Scientist: Which surface of the target, a heavy-metal-associated domain-containing protein from Bacillaceae, does this 71-residue minibinder cover?

The target sequence is MNQVTLYVPGICCMNVNHSIEQEIKALNGIISYKGTLPKGKIVIEYTHSLISSKEITHIIEERGFSIAKKVQREKMVDIYN

The starting binder is GLRELAELYYDAQAQLIRNPNLTEAQERRIDNALEDIYRSAIALGYSEREISRAFRRVIRERGLEYYEENN

Colleague: It covers the target's loop from Pro9 to Cys13, the neighboring loop with Pro38 and Lys39, and the stretch from Arg63 to Lys69. All structures and outcomes here are a model's predictions, untested by experiment. Each mutation is made in the binder and judged against the reference, the best design up to that point.

Scientist: What does Arg56Glu do in the binder's third helix?

Colleague: It is computed to be unfavorable. Arginine lies against the target's Gly10 and Phe65 and hydrogen-bonds to the backbone of Arg63 and Gly64. Glutamate keeps the Phe65 contact but bonds to Ser66 instead, and the binder's Tyr9, Ile17 and Leu64 lose contacts too. A shorter, acidic side chain cannot donate hydrogen bonds to backbone carbonyls, which may explain the cost.

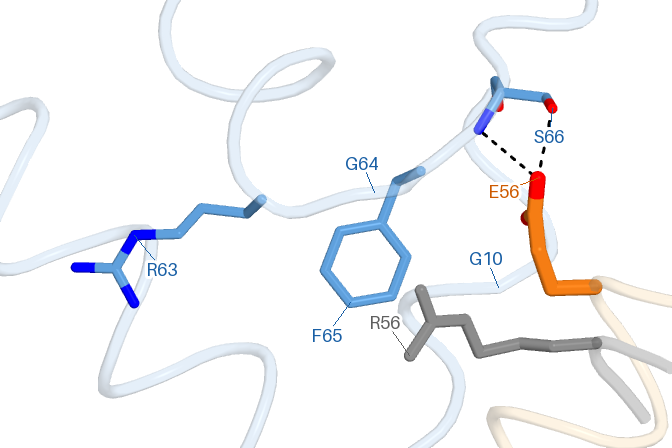
Arg56Glu near the target's Gly10 and Arg63 to Ser66, with the old side chain gray, the new one orange and target residues blue. Throughout, dashed lines are the polar contacts of just the one model drawn; the discussion ignores those that don't recur across predictions.

Scientist: And Ser52Glu, one turn earlier?

Colleague: It is computed to be neutral. Serine only grazes the target's Gly10, Cys12, Cys13 and Val16. Glutamate settles against Val16, to no evident advantage.

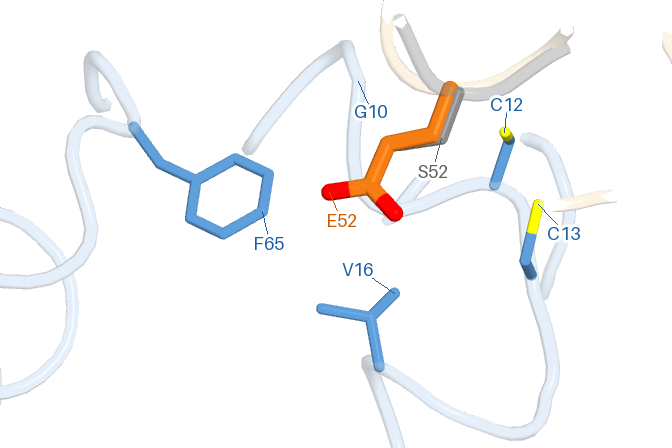
Ser52Glu with the target's Gly10, Cys12, Cys13, Val16 and Phe65.

Scientist: What about Asn70Ser, in the binder's tail?

Colleague: The mutant is about as likely to bind, by the model. Asparagine brushes the target's Gln72, while serine has no lasting partner. The binder's Tyr66 picks up a contact with the target's Lys70.

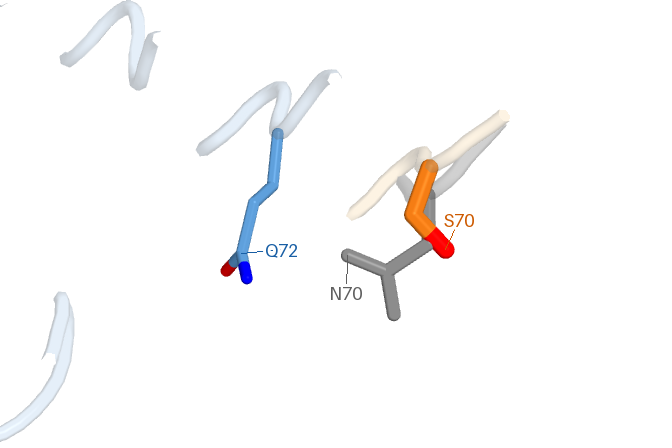
Asn70Ser beside the target's Gln72.

Scientist: Does reversing a charge with Glu69Arg matter?

Colleague: The computed outcome is essentially unchanged. Neither side chain engages the target consistently, and the binder's Ile17 loses touch with the target's Lys69 at no apparent cost.

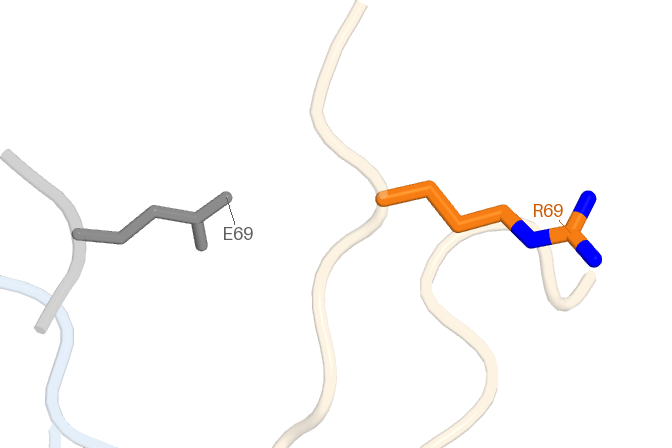
Glu69Arg, with the old binder overlaid on the new pose and no target residue near enough to draw.

Scientist: How does Phe55Ser fare, in the third helix?

Colleague: This mutant is far less likely to bind, by the model. Phenylalanine rests against the target's Cys12, and with serine the binder can no longer be placed reliably. Replacing a large nonpolar ring with a small polar group probably leaves a hole in the interface, and might also loosen the binder's own fold.

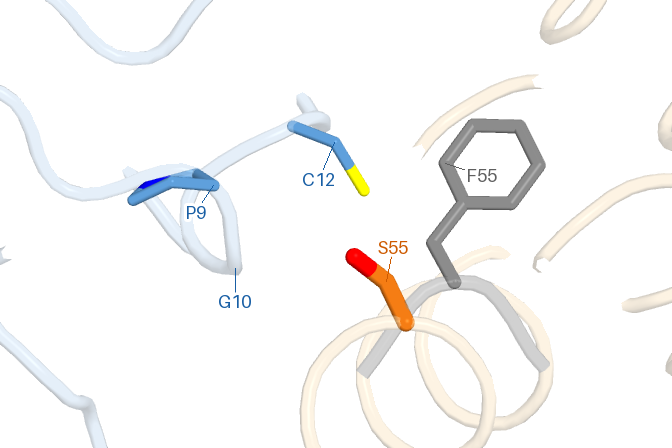
Phe55Ser with the target's Pro9, Gly10 and Cys12.

Scientist: And Glu35Ser, in the second helix?

Colleague: It is computed to make little difference. Both residues just skim the target's Pro38, so the acid seems dispensable. The binder's Glu48 adds a packing contact with the target's Asn15.

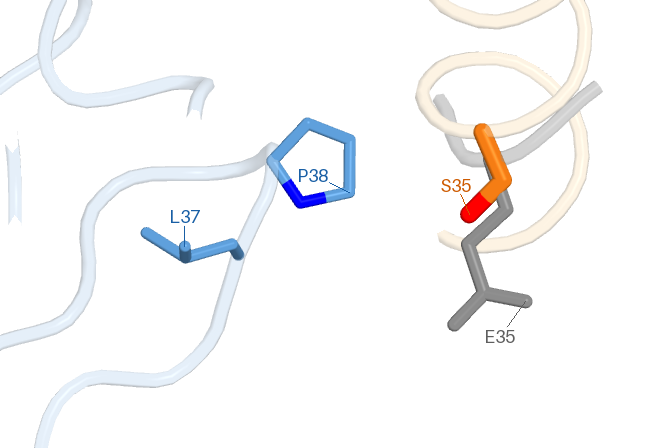
Glu35Ser near the target's Leu37 and Pro38.

Scientist: What happens with Glu68Pro in the tail?

Colleague: The chance of binding stays about level, by the model. Glutamate's faint contact with the target's Lys70 disappears, as does the one between the binder's Ile17 and the target's Lys69. The tail seems to accept proline's rigid backbone.

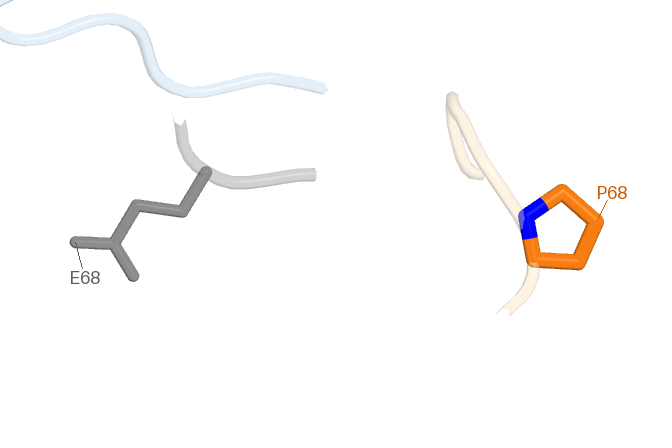
Glu68Pro, with the old binder overlaid on the new pose and no target residue in range.

Scientist: What about the longer amide of Asn70Gln?

Colleague: That is computed to be neutral. The light touch on the target's Gln72 goes, and the extra reach finds nothing stable to replace it.

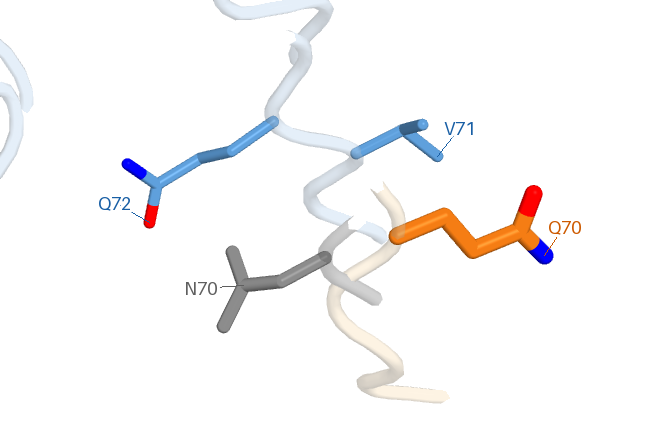
Asn70Gln beside the target's Val71 and Gln72.

Scientist: And Asn70Thr?

Colleague: Binding is about equally likely, by the model. Threonine stays at the fringe of the target's Gln72, while the binder's Tyr66 and Tyr67 gain contacts with the target's Lys70 and Lys69, respectively. Extra tail contacts evidently need not improve a design.

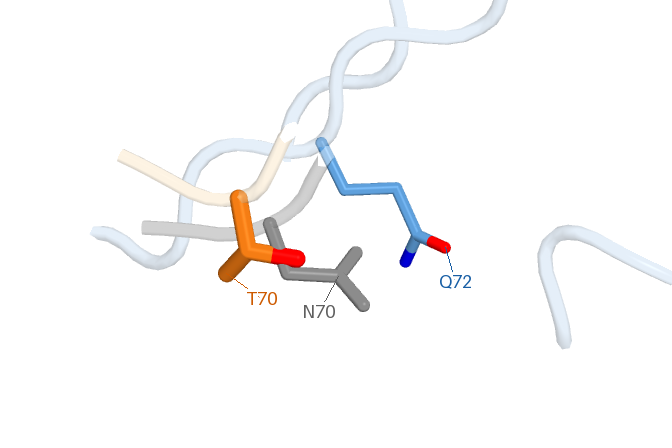
Asn70Thr next to the target's Gln72.

Scientist: What if Glu68Gly removes that side chain altogether?

Colleague: The computed effect is negligible. Glycine gives up the glancing contact with the target's Lys70. Since flexible glycine and rigid proline both pass, this position probably contributes little.

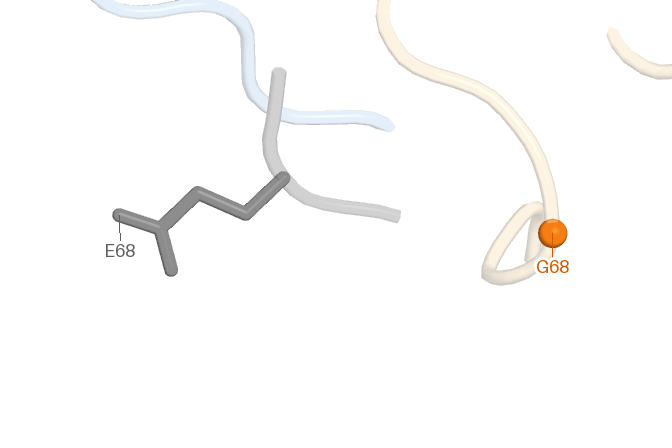
Glu68Gly, with the old binder superimposed on the new pose and no target residue close enough to show.

Scientist: How does Ile59Leu do, in the third helix?

Colleague: It is computed to be unfavorable. Both isomers sit against the target's Pro9, but their neighbors respond. The binder's Tyr9 moves a hydrogen bond from the backbone of the target's Gly10 to that of Pro9. The binder's Tyr38 also leaves the target's Cys12, and its Leu64 leaves Pro9. I infer that where the side chain branches matters to the surrounding fit.

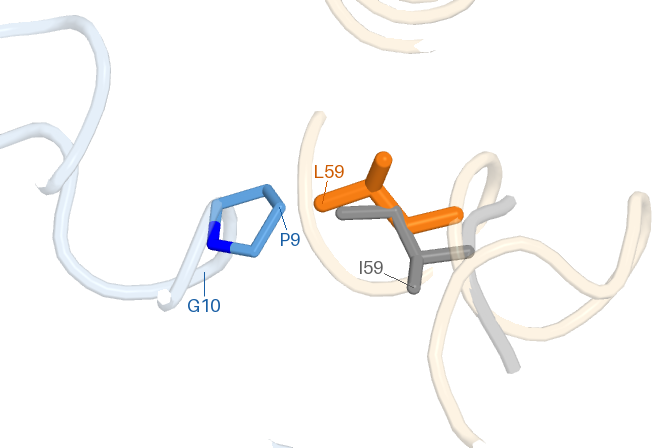
Ile59Leu with the target's Pro9 and Gly10.

Scientist: What does Glu69Asp do in the tail?

Colleague: It leaves the likelihood of binding much the same, by the model. Aspartate meets the target's Gln72, where glutamate has no regular partner. With arginine also tolerated, neither length nor charge looks important here.

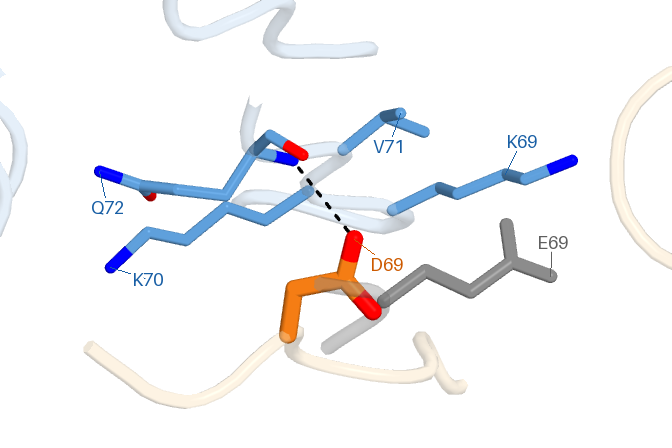
Glu69Asp alongside the target's Lys69 to Gln72.

Scientist: And Glu65Lys, in the loop after the third helix?

Colleague: This mutant is more likely to bind, by the model, and becomes the reference. Both side chains make only marginal contact with the target's Ala68, so the contacts do not explain the gain. Reversing a charge in this acidic tail could matter, but that is conjecture.

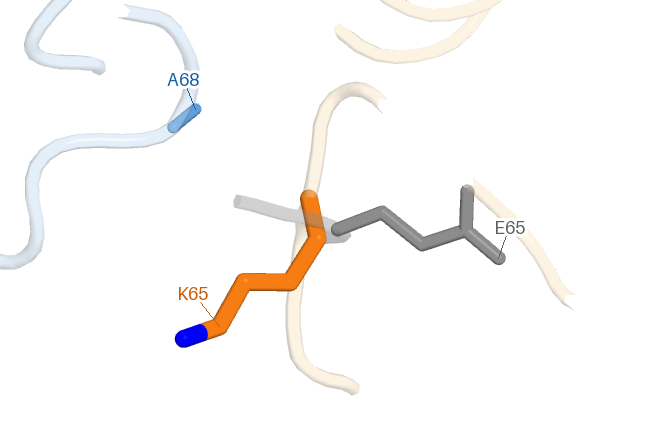
Glu65Lys near the target's Ala68.

Scientist: With Lys65 in place, what does Tyr38Val do in the second helix?

Colleague: It is computed to be strongly favorable, and the double mutant is now the reference. Tyrosine spans the target's Cys12, Cys13 and Pro38, whereas valine touches only Pro38. The binder's Tyr9 gains packing with the target's Pro9, and its Glu48 with Asn15, while its Arg56 lets go of the target's Gly10 and Arg63. The bulky ring may crowd the cysteine loop, so that a compact nonpolar residue lets the helices seat better.

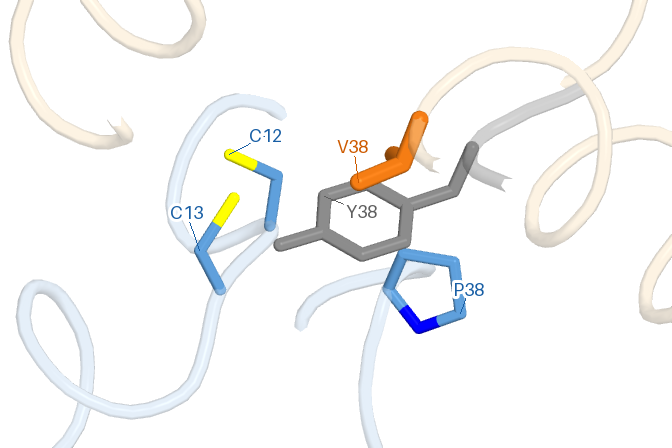
Tyr38Val with the target's Cys12, Cys13 and Pro38.

Scientist: What about Ile17Phe, in the first helix?

Colleague: The mutant is less likely to bind, by the model. Phenylalanine reaches the same target residues as isoleucine, Tyr7, Ala68 and Lys69, but the binder's Leu16 comes away from the target's Lys39. Perhaps the larger ring props the helix off the surface.

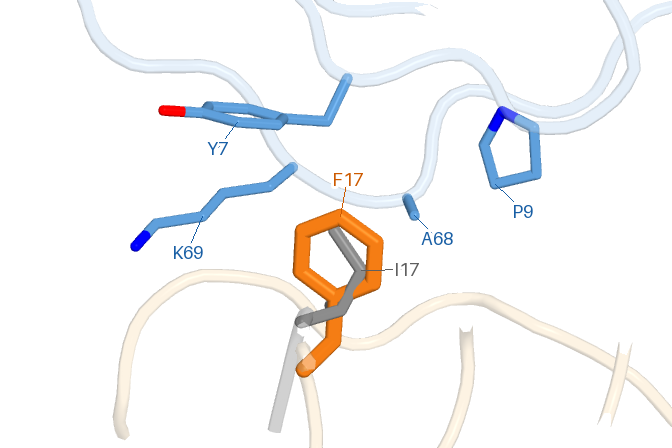
Ile17Phe among the target's Tyr7, Pro9, Ala68 and Lys69.

Scientist: And Tyr66Phe, in the tail?

Colleague: It is computed to be neutral. In the reference, this residue forms a main-chain hydrogen bond with the backbone of the target's Ala68 and leans on Lys69. Phenylalanine does both, suggesting that the hydroxyl is unnecessary.

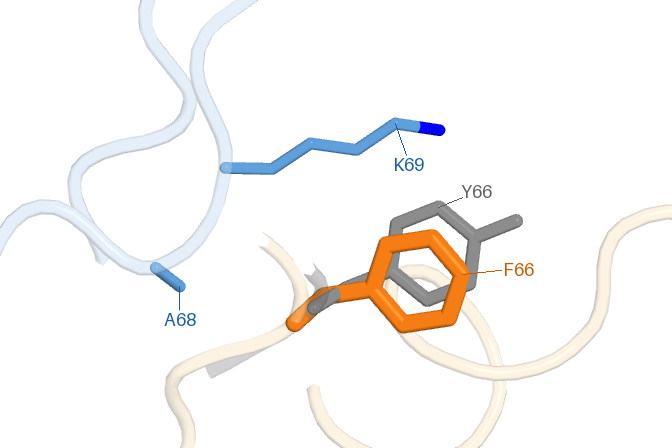
Tyr66Phe beside the target's Ala68 and Lys69.

Scientist: How does Gln13Met fare, in the first helix?

Colleague: By the model, it is about as likely to bind as the reference. Methionine preserves the packing against the target's Pro9 and Lys39 but drops glutamine's hydrogen bond to the Lys39 backbone. The binder's Tyr9 also loses contact with the target's Cys12. Filling this space may count for more than the hydrogen bond.

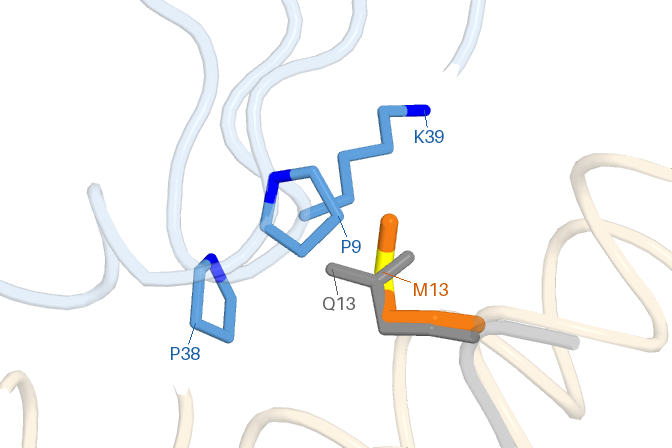
Gln13Met with the target's Pro9, Pro38 and Lys39.

Scientist: What does Arg56Tyr do in the third helix?

Colleague: It is computed to be strongly unfavorable. Tyrosine keeps arginine's hydrogen bond to the backbone of the target's Gly64 and its contact with Phe65, and also presses on Gly64. Elsewhere, the binder's Tyr9 trades the target's Pro9 for Pro38, its Glu48 loses packing with Asn15, and its Leu64 with Ala68. Taken with the glutamate result, this suggests the site prefers arginine's flexible reach, its positive charge, or both.

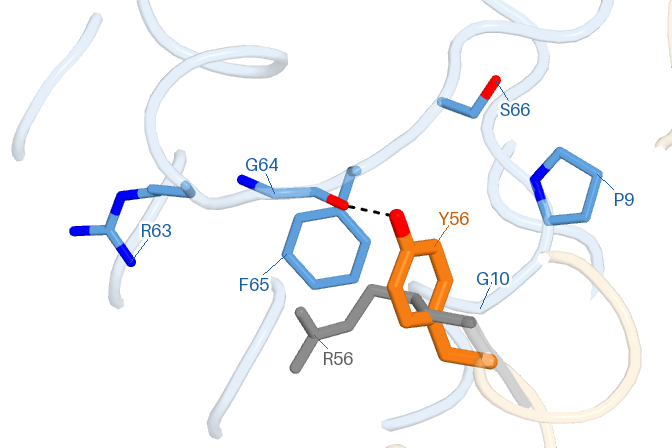
Arg56Tyr with the target's Pro9, Gly10 and Arg63 to Ser66.

Scientist: Which design comes out best overall?

Colleague: The one carrying Tyr38Val and Glu65Lys. It is far more likely to bind than the starting design, by the model, and its interface is predicted with confidence.

Its sequence is GLRELAELYYDAQAQLIRNPNLTEAQERRIDNALEDIVRSAIALGYSEREISRAFRRVIRERGLKYYEENN

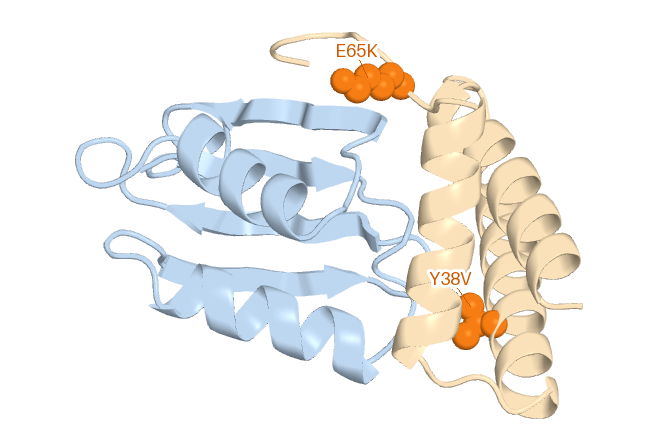
The final complex, with the target pale blue, the binder pale orange and the side chains that differ from the start as orange spheres.

Scientist: So what does this target want from a binder?

Colleague: The predictions favor closely fitting nonpolar side chains around the target's loops: a large one like Phe55 against Cys12, Ile59 against Pro9, and a compact one like Val38 against Pro38. They also favor the binder's Ile17 on the target's Tyr7, Ala68 and Lys69, its Arg56 at Gly64 and Phe65, and lysine over glutamate at binder position 65. Glutamine or methionine serves at binder position 13, and either tyrosine or phenylalanine at 66.

Other modelled contacts are never tested by mutation. The binder's Tyr9 bonds to the backbone of the target's Gly10 and Pro38, and its Glu48 to that of Asn15. Its Leu16 and Leu34 flank the target's Lys39, which forms a salt bridge with the binder's Asp31.

In the binder, the predictions argue against serine at 55, glutamate or tyrosine at 56, leucine at 59, and aromatic bulk at 17 or 38. They show little to gain from the changes tried at 35, 52 and 68 to 70.